# Interface Determinants of an Antibody Fv Directed at a Burkholderiales Antibiotic Biosynthesis Monooxygenase

## The two partners and the contact site

The target was an antibiotic biosynthesis monooxygenase from Burkholderiales, of which the sequence below may be a single domain. The binder was an antibody Fv, its heavy and light variable domains denoted HC and LC.

Target sequence: MIIEVTTLHIHPGQNQAFEAAITQAAQSFIAPFPGCLGYSIRRCIEERSQYVIEIRWKTLEDHMEGFRKSKVFTAWRAAISEHFAQAPGTFHYECLEQYSA

Starting binder: VH: QVQLLESGGKLVKPGGSLRLSCAASGFTYDDLGDIWIRQAPGKGLEWISYIFKSGRRKIYADSLMGRFTISRDNAKNSLYLQMNSLRTEDTAVYYCARLDVRPGERAYLVDLKLHWGQGTLVTVSS VL: DIVMTQSPLSLPVTPGEPASISCRSSQSFLDNWWWSDLEWYLQKPGQSPQLLIYLISSRDSGVPDRFSGSGSGTDFTLKISRVEAEDAGVYYCMQEINFQLTFGGGTKVEIK

Structure prediction before any mutation:
């Protein structure tokens, strides 16, 4: 399992529109995609214009060779990119440790 | 299916202005925005502008700096290109295009379709 | 500004033979991969351009599998494994970065 972490920066004043767009787009394009194990969308408390979408992929290839090379990725990007103040930053992580209380 | 028809192309003198229209008709599943592209006679394709479906964000080719303005009227399902300070180099066939998303057979399969108009000729000459 | 350099300018091909068209971008696809798309179009005489390939290597719906795209960084290639008469026309590469589009100069494929 690989975790994609994508940081998003939104134009001031577009938060509500962006939150509606990304929520709908994730349900339509991310959730049903083969290899997607789940996602979360987080709004930064300290920087209101900053968001993170965290997507769990079964393999790195499910994201990079599957999703990224599909027409679904093009639709996903187009549905939310109007709101971006700058290019998103994306990294992939392996879980080294997970603790729950 | 969405169909696009450009209009307003004609002969204009250098320094003049012209407004092109693009009427969209038929069904659009999920409109992702519109594009103007031009092609000078015997030359290649040149992108002019992109407008997102909200009409709020607009992106222009750097070479057209301040002379052209894209707009859209969602109530009329129409796209416009206002061209000012026209030059002979602006002589071209102008195409409008719309990016549409159509659901595929499964939820994760989508069919992106860029629907092109037939073009309208703008001639800038003395 | 991004510059897309396409070669050759003209490509005469015998039917049934392979064809290869090159496109070079002044800006690396990898540096902007989140925002970037690289597409190939065919324009037949008197027609609007039609999409063949998107995202470097993905064929559009209904495009025959004799068309393939490849490349990375700044260098991209469209291949036709066996050219047919209907493949004649002008081929354009196009790079999209942050919804800004740049077309190559075109390659005229002629059937001998």
């Amino acid at each position: 399992m690989i975790i994609e972490v994508t940081t998003l920066h939104i134009h001031p004043g577009q938060n509500q529109a962006f939150e509606a767009a990304i929520t709908q787009a994730a349900q339509s394009f991310i959730a049903p995609f083969p290899g997607c194990l789940g996602y979360s969308i987080r709004r930064c408390i300290e920087e209101r214009s900053q968001y993170v979408i965290e997507i769990r992929w079964k393999t790195l290839e499910d994201h990079m060779e599957g999703f990224r090379k599909s027409k679904v990725f093009t639709a996903w990007r187009a549905a939310i990119s109007e709101h971006f103040a700058q290019a998103p930053g994306t990294f992939h992580y392996e879980c080294l440790e997970q603790y729950s209380a | 299916q969405v169909q696009l028809l450009e209009s307003g192309g004609k002969l204009v003198k250098p320094g003049g202005s012209l407004r092109l229209s693009c009427a969209a008709s038929g069904f659009t599943y999920d409109d992702l925005g519109d594009i103007w592209i031009r092609q000078a006679p015997g030359k290649g394709l040149e992108w002019i502008s992109y407008i997102f479906k909200s009409g709020r964000r607009k992106i222009y080719a750097d070479s057209l700096m301040g002379r052209f303005t894209i707009s859209r009227d969602n109530a009329k399902n129409s796209l416009y290109l206002q061209m000012n300070s026209l030059r002979t180099e602006d002589t071209a066939v102008y195409y409008c295009a719309r990016l549409d998303v159509r659901p595929g057979e499964r939820a994760y399969l989508v069919d992106l379709k860029l629907h092109w108009g037939q073009g309208t000729l703008v001639t800038v000459s003395s | 500004d991004i510059v897309m350099t396409q070669s050759p300018l003209s490509l005469p091909v015998t039917p049934g033979e392979p064809a290869s068209i090159s496109c070079r971008s002044s800006q690396s696809f990898l540096d902007n991969w989140w925002w970037s798309d690289l597409e190939w179009y065919l324009q037949k005489p008197g027609q609007s351009p039609q999409l063949l390939i998107y995202l470097i290597s993905s064929r559009d719906s209904g495009v025959p599998d004799r068309f393939s795209g490849s490349g990375s960084g700044t260098d991209f290639t469209l291949k036709i494994s066996r050219v047919e008469a209907e493949d004649a026309g002008v081929y354009y590469c196009m790079q999209e970065i942050n919804f800004q589009l740049t077309f190559g100069g075109g390659t005229k494929v002629e059937i001998k």

Every structure and every binding outcome described here was the output of a structure prediction model; none was measured. Residues were numbered sequentially along each chain shown.

The site was centred on the target's R68–E82 stretch, largely helical, and was flanked by F29, the P32–P34 loop, F84, P88 and the strand residue T90. It combined basic residues (R68, K71, R77), an acidic one (E82) and exposed nonpolar surface. In the starting model, HC S54 and R57 of CDR-H2 hydrogen-bonded around E82, while CDR-H3 covered K71 and its surroundings, with HC D111 forming a salt bridge to K71. On the light chain, three consecutive tryptophans in CDR-L1 (LC W33, W34 and W35) lay across the region from M64 to T90, and LC E96 formed a salt bridge with R77.

## CDR-H2 and CDR-H3 at the E82 and proline surfaces

The first candidate combined HC F52Y in CDR-H2 with HC Y108W in CDR-H3. F52 had packed against target E82, and Y108 against P32 and P34. Upon F52Y/Y108W, the complex was predicted to form more readily, and both replacements were carried forward. Y52 kept the packing on E82 and added a hydrogen bond to S81; W108 covered P32, F33 and P34. The new hydroxyl and the larger aromatic surface may each have contributed, though the pair was not separated.

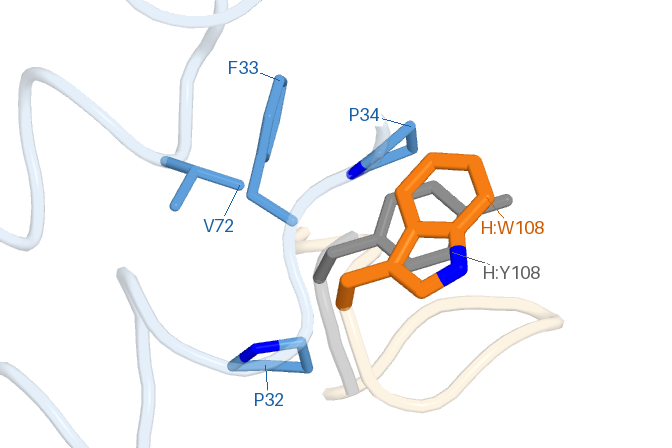
Close-up of HC Y108W near target residues P32, F33, P34 and V72, with the old side chain in gray, the new one in orange and the target's residues in blue. The close-ups each come from a single predicted structure, whose polar contacts are dashed; some don't hold up in repeat predictions, and the text doesn't count them.

## CDR-L1 and CDR-L3 over the central helix

The next candidate carried LC W34H in CDR-L1 and LC L101Y in CDR-L3. In the parent, W34 packed on target F73 and hydrogen-bonded to T90, whereas L101 had no lasting contact. Set against the parent, the W34H/L101Y variant was computed to be the superior binder, and it became the new parent. Neither new residue held a stable contact of its own. Small packing gains appeared elsewhere, among them LC F99 on T74, but the contacts did not clearly explain the improvement.

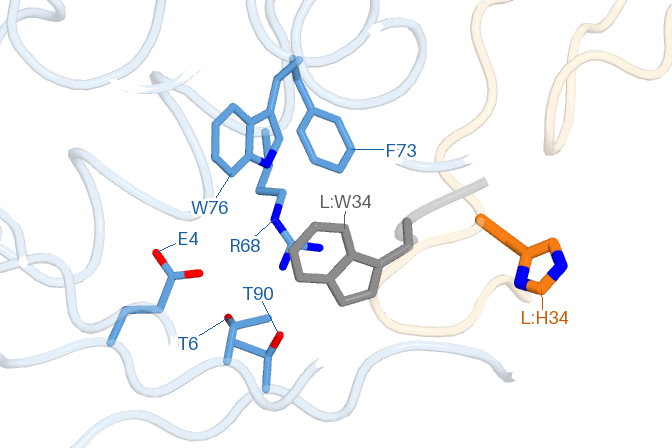
Close-up of LC W34H near target residues E4, T6, R68, F73, W76 and T90.

## CDR-H2 and CDR-H3 around S81 and K71

HC Y52F was then paired with HC L112R. Y52 packed on target A78, S81 and E82 and hydrogen-bonded to S81; L112 packed on K71, T74 and A75, and its backbone hydrogen-bonded to K71. The interaction made by the Y52F/L112R variant was predicted to lose a great deal of strength against the parent, which was retained. The model placed neither new side chain reliably, so their contacts could not be read. One plausible cause was repulsion between the arginine introduced at 112 and the like-charged K71.

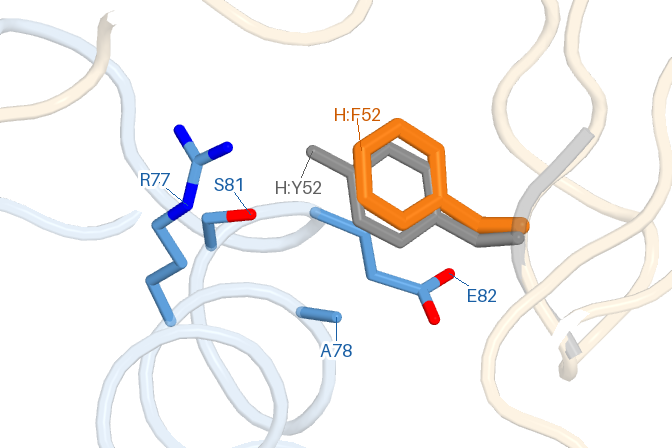
Close-up of HC Y52F near target residues R77, A78, S81 and E82.

## CDR-L1 along R68, K69 and T90

The following candidate replaced two neighbours in CDR-L1, LC W35P and LC S36N. W35 packed on target R68 and K69, while S36 made no steady contact. It was through W35P/S36N that the binder was modified, and its predicted affinity for the target rose; both replacements entered the parent. P35 now packed on F73, N36 remained without a steady contact, and LC L55 gained packing on K69. Proline restricts the backbone, which may have steadied the loop, but the contacts alone did not establish this.

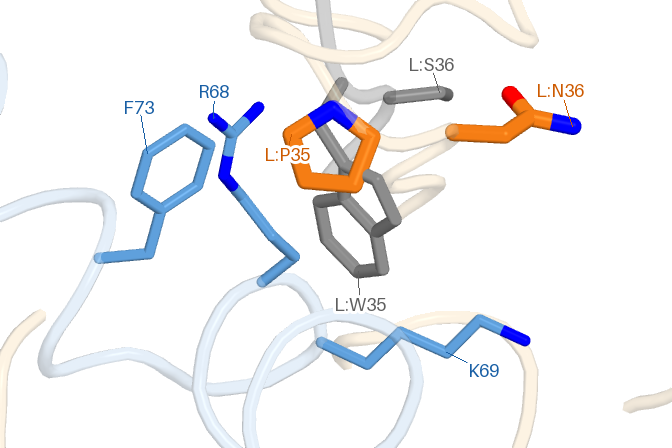
Close-up of LC W35P and S36N near target residues R68, K69 and F73.

Three replacements came next: HC P103L in CDR-H3, with LC L30D and LC N32L in CDR-L1. P103 and L30 had no steady target contact, and N32 hydrogen-bonded to target R68 through its backbone. Upon P103L/L30D/N32L, the complex was again expected to form more readily, and all three were kept. D30 formed a salt bridge with R68, and L32 packed on M64 and T90, while L103 still touched nothing steadily. Opposite charges at LC 30 and R68 offered a likely, though not isolated, reason.

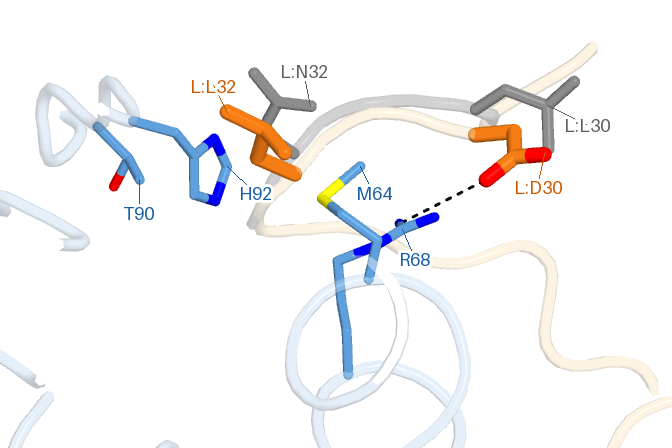
Close-up of LC N32L and L30D near target residues M64, R68, T90 and H92.

## CDR-H2 and CDR-L2 at the two ends of the site

A further candidate joined HC Y50A and HC S54Q with LC L55M. Y50 only grazed target A78, S54 hydrogen-bonded to E82, and L55 packed on K69 and S70. Compared with the parent, the Y50A/S54Q/L55M variant was predicted to be far inferior, and none of its replacements was carried forward. A50 and Q54 made no steady contact, M55 made only fleeting ones, and HC R57 lost its hydrogen bonds to the backbone of S81 and E82. The loss of polar contacts around E82 probably mattered, but blame could not be divided among the three.

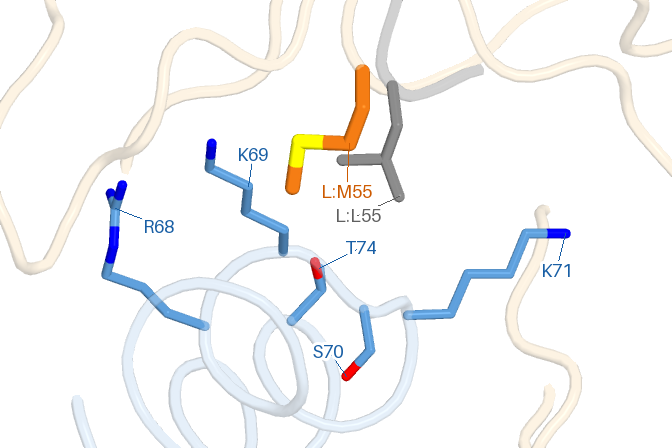
Close-up of LC L55M near target residues R68, K69, S70, K71 and T74.

## CDR-H3 and CDR-L1 beside R68 and R77

HC L109S and LC D31S formed the next candidate. L109 had no steady contact, and D31 hydrogen-bonded to target R68 through its backbone. The interaction made by the L109S/D31S variant gained strength over the parent in the model, and the pair became part of the parent. S31 preserved the hydrogen bond to R68, as might be expected of a contact that did not depend on the side chain. S109 touched V72 only lightly. LC H34, previously idle, now packed on and hydrogen-bonded to R77, which may have been part of the benefit.

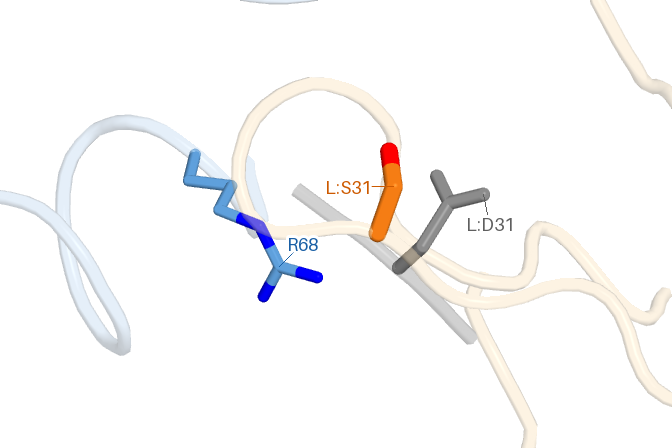
Close-up of LC D31S near target residue R68.

## CDR-H2 and CDR-L1 at S81 and R68

HC Y52H was then tried together with LC D30L. Y52 packed on target A78, S81 and E82 and hydrogen-bonded to S81, and D30 held its salt bridge with R68. It was through Y52H/D30L that the binder was altered, and its predicted affinity fell sharply; the parent stood. Neither new side chain was positioned dependably, so no contacts could be compared. Leucine, being uncharged, could not have replaced the salt bridge to R68, which was a probable part of the loss.

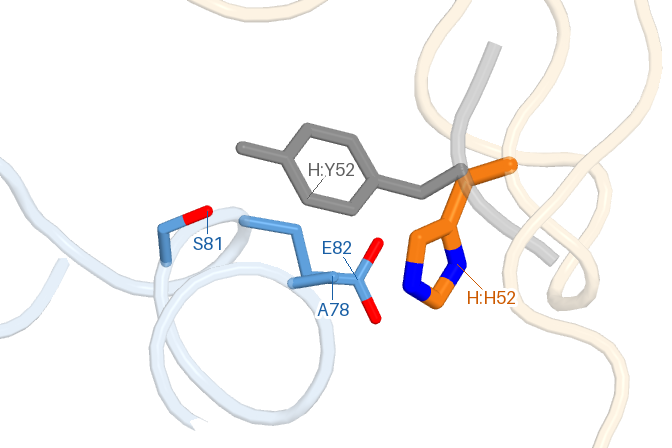
Close-up of HC Y52H near target residues A78, S81 and E82.

## CDR-H2 along the A78–F84 edge

The next candidate paired HC Y50G with HC Y52F. Y50 brushed target A78, and Y52 made the packing and S81 hydrogen bond already described. Upon Y50G/Y52F, the complex was predicted to form much less readily, and the parent was unchanged. G50 had no steady contact, and F52 packed on E82 alone. HC R57 lost hydrogen bonds to the backbone of S81 and F84, and the LC D30 salt bridge disappeared. Phenylalanine lacks the hydroxyl of tyrosine, which likely accounted for the missing S81 bond.

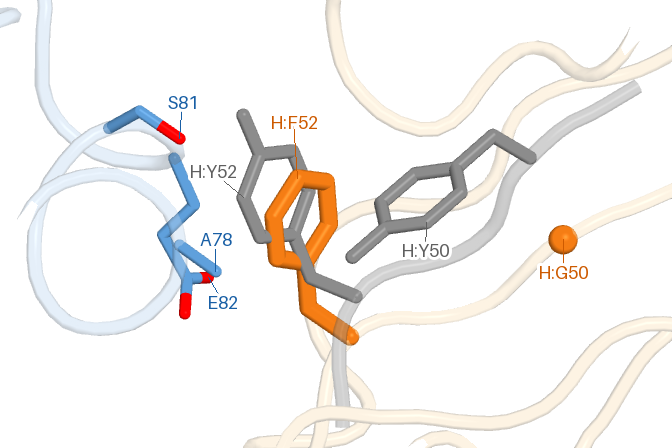
Close-up of HC Y52F and Y50G near target residues A78, S81 and E82.

HC Y52F next accompanied HC R57K. R57 packed on target E82, and its side chain hydrogen-bonded to the backbone of S81, E82 and F84. Measured against the parent, the Y52F/R57K variant was computed to be inferior, and it was set aside. K57 still packed on E82 but made none of those hydrogen bonds; F52 again lost S81, and the salt bridge from HC R56 to E82 was gone. Lysine kept the positive charge but has fewer hydrogen-bonding groups than arginine, a likely contributor.

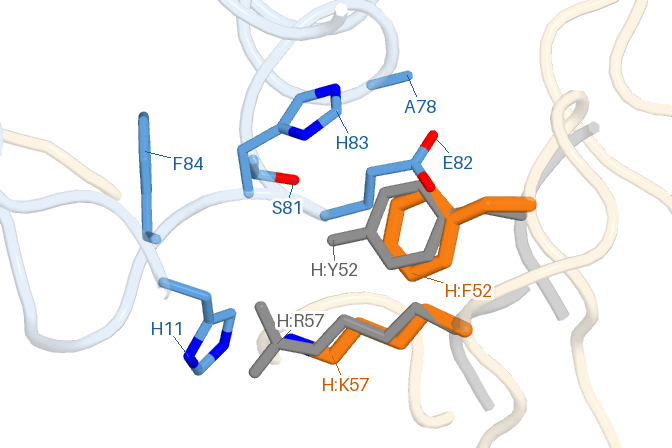
Close-up of HC R57K and Y52F near target residues H11, A78, S81, E82, H83 and F84.

HC Y52F was also combined with HC R57T, the old residues making the same contacts as before. The interaction made by the Y52F/R57T variant was predicted to lose strength against the parent, which remained in place. T57 packed on and hydrogen-bonded to E82 but did not reach the backbone positions held by R57, and the R56 salt bridge was again absent. Threonine's shorter, uncharged side chain probably could not span the same surface.

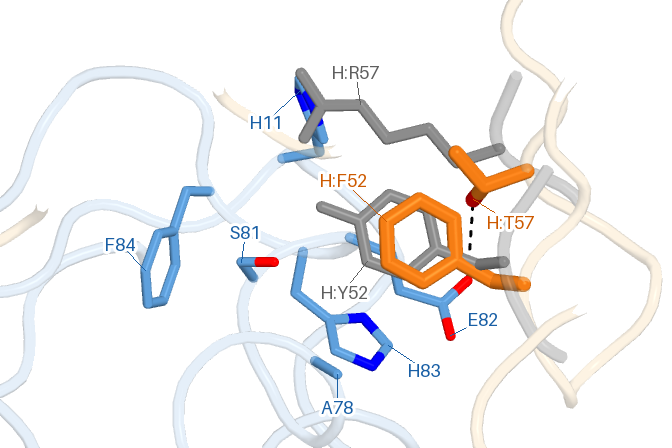
Close-up of HC R57T and Y52F near target residues H11, A78, S81, E82, H83 and F84.

## CDR-H2 and CDR-L1 at opposite charges

HC R56N and LC P35I followed. R56 formed a salt bridge with target E82, and P35 packed on R68 and F73. It was through R56N/P35I that the binder was changed, and its predicted affinity fell, leaving the parent as it was. N56 scarcely met E82, while I35 packed on K69 and F73. LC H34 also lost its packing on R77. Asparagine carries no charge to pair with E82, a probable factor, although the effect of P35I could not be separated.

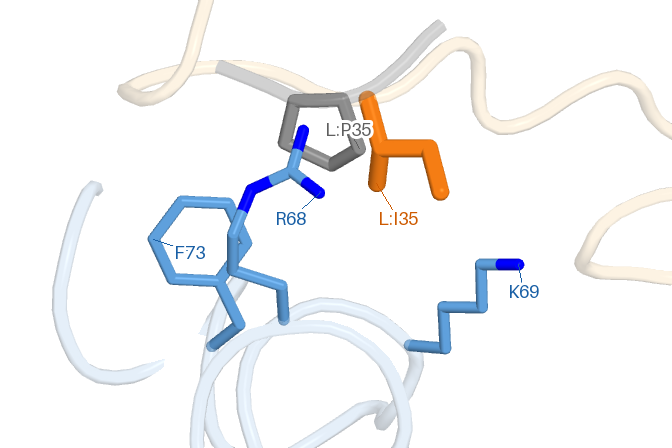
Close-up of LC P35I near target residues R68, K69 and F73.

## CDR-H3 and CDR-L3 between K71 and A78

HC D111E was joined with LC F99Y. D111 formed a salt bridge with target K71, and F99 packed on T74, R77 and A78. Upon D111E/F99Y, the complex was expected to form far less readily, and the parent was kept. E111 made no steady contact despite its conserved charge, and Y99 packed on A78 only. HC Y52 also lost its hydrogen bond to S81. The extra length of glutamate may have prevented it from settling against K71.

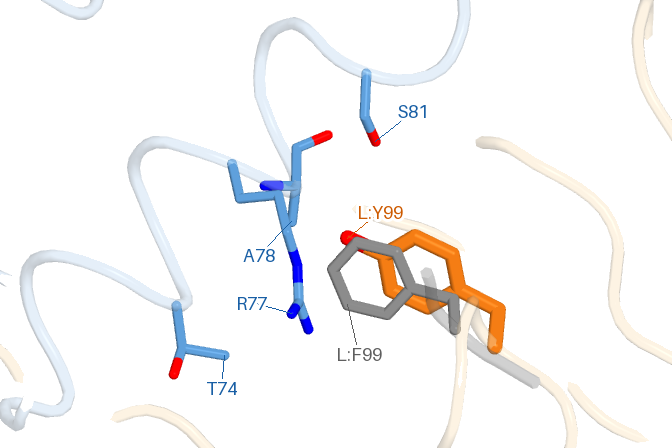
Close-up of LC F99Y near target residues T74, R77, A78 and S81.

## CDR-H2 and CDR-L1, revisited together

HC Y52F was next combined with LC D30E. Y52 held its contacts with target A78, S81 and E82, and D30 its salt bridge with R68. Beside the parent, the Y52F/D30E variant was predicted to be far inferior and was not adopted. E30 retained the salt bridge, whereas F52 packed on S81 and E82 without the hydrogen bond to S81. That lost bond was consistent with a decline, but the contacts did not explain its size.

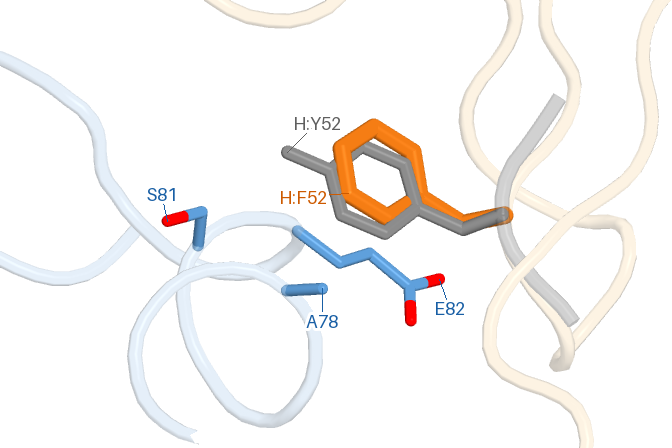
Close-up of HC Y52F near target residues A78, S81 and E82.

## CDR-L1 between T90 and R77

LC L32N and LC H34W formed another candidate. L32 packed on target M64 and T90 and hydrogen-bonded to R68 through its backbone; H34 packed on and hydrogen-bonded to R77. The interaction made by the L32N/H34W variant was predicted to lose strength against the parent, which was retained. N32 had no steady contact, and W34 packed on R77 and F84 without the hydrogen bond. The R68 contacts of LC D30 and S31 vanished as well. Polar asparagine was probably a poorer match than leucine for M64.

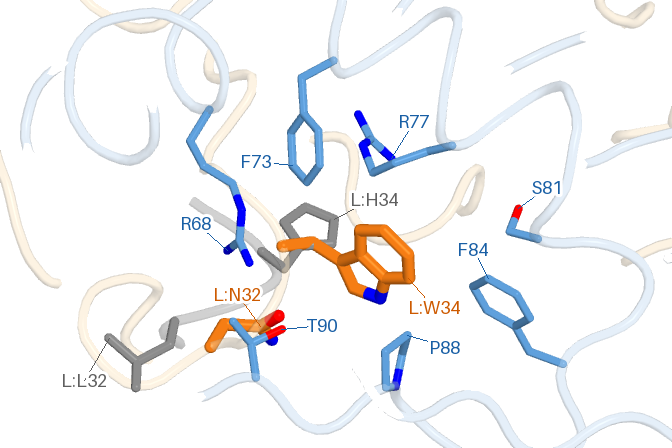
Close-up of LC H34W and L32N near target residues R68, F73, R77, S81, F84, P88 and T90.

## The resulting binder

The best design overall was therefore the parent established by L109S/D31S, and it was predicted to bind far better than the starting Fv.

Final binder: VH: QVQLLESGGKLVKPGGSLRLSCAASGFTYDDLGDIWIRQAPGKGLEWISYIYKSGRRKIYADSLMGRFTISRDNAKNSLYLQMNSLRTEDTAVYYCARLDVRLGERAWSVDLKLHWGQGTLVTVSS VL: DIVMTQSPLSLPVTPGEPASISCRSSQSFDSLWHPNDLEWYLQKPGQSPQLLIYLISSRDSGVPDRFSGSGSGTDFTLKISRVEAEDAGVYYCMQEINFQYTFGGGTKVEIK

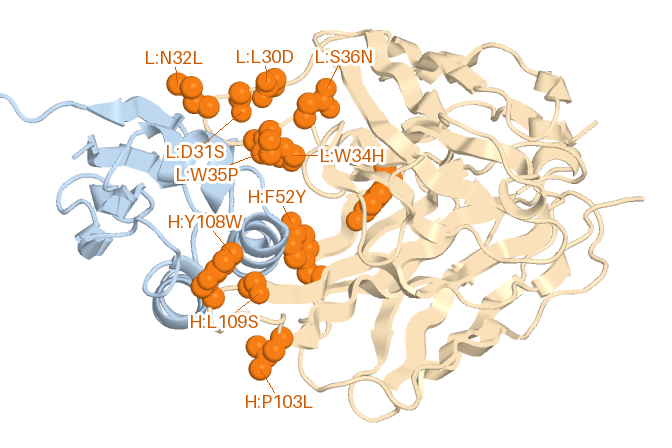
The whole final complex, with the target in pale blue, the binder in pale orange and the side chains that differ from the start shown as orange spheres.

## What this site asks of a binder

The predictions favored a hydrogen-bonding CDR-H2 against the S81–F84 edge. Tyrosine suited HC 52: every candidate with phenylalanine or histidine there fell, although each carried a second replacement. Arginine was favored at HC 57 over lysine or threonine, and HC S54 and R56 were best left to engage E82.

In CDR-H3, the predictions favored a broad aromatic at HC 108 for the P32–P34 loop, aspartate at HC 111 for K71, and an uncharged, nonpolar residue at HC 112. A positive charge beside K71 was best avoided.

In CDR-L1, they favored aspartate at LC 30 facing R68, a nonpolar residue at LC 32 for M64 and T90, histidine at LC 34 near R77, and proline at LC 35. Glutamate at LC 30 kept the salt bridge, yet its candidate still fell, so charge alone may not suffice. LC L55 and F99 were better kept than exchanged for methionine and tyrosine, respectively.

Most of these preferences came from joint replacements and remain provisional. LC W33, D60 and E96 also made contacts in the final model, but they were never varied, so their importance was untested.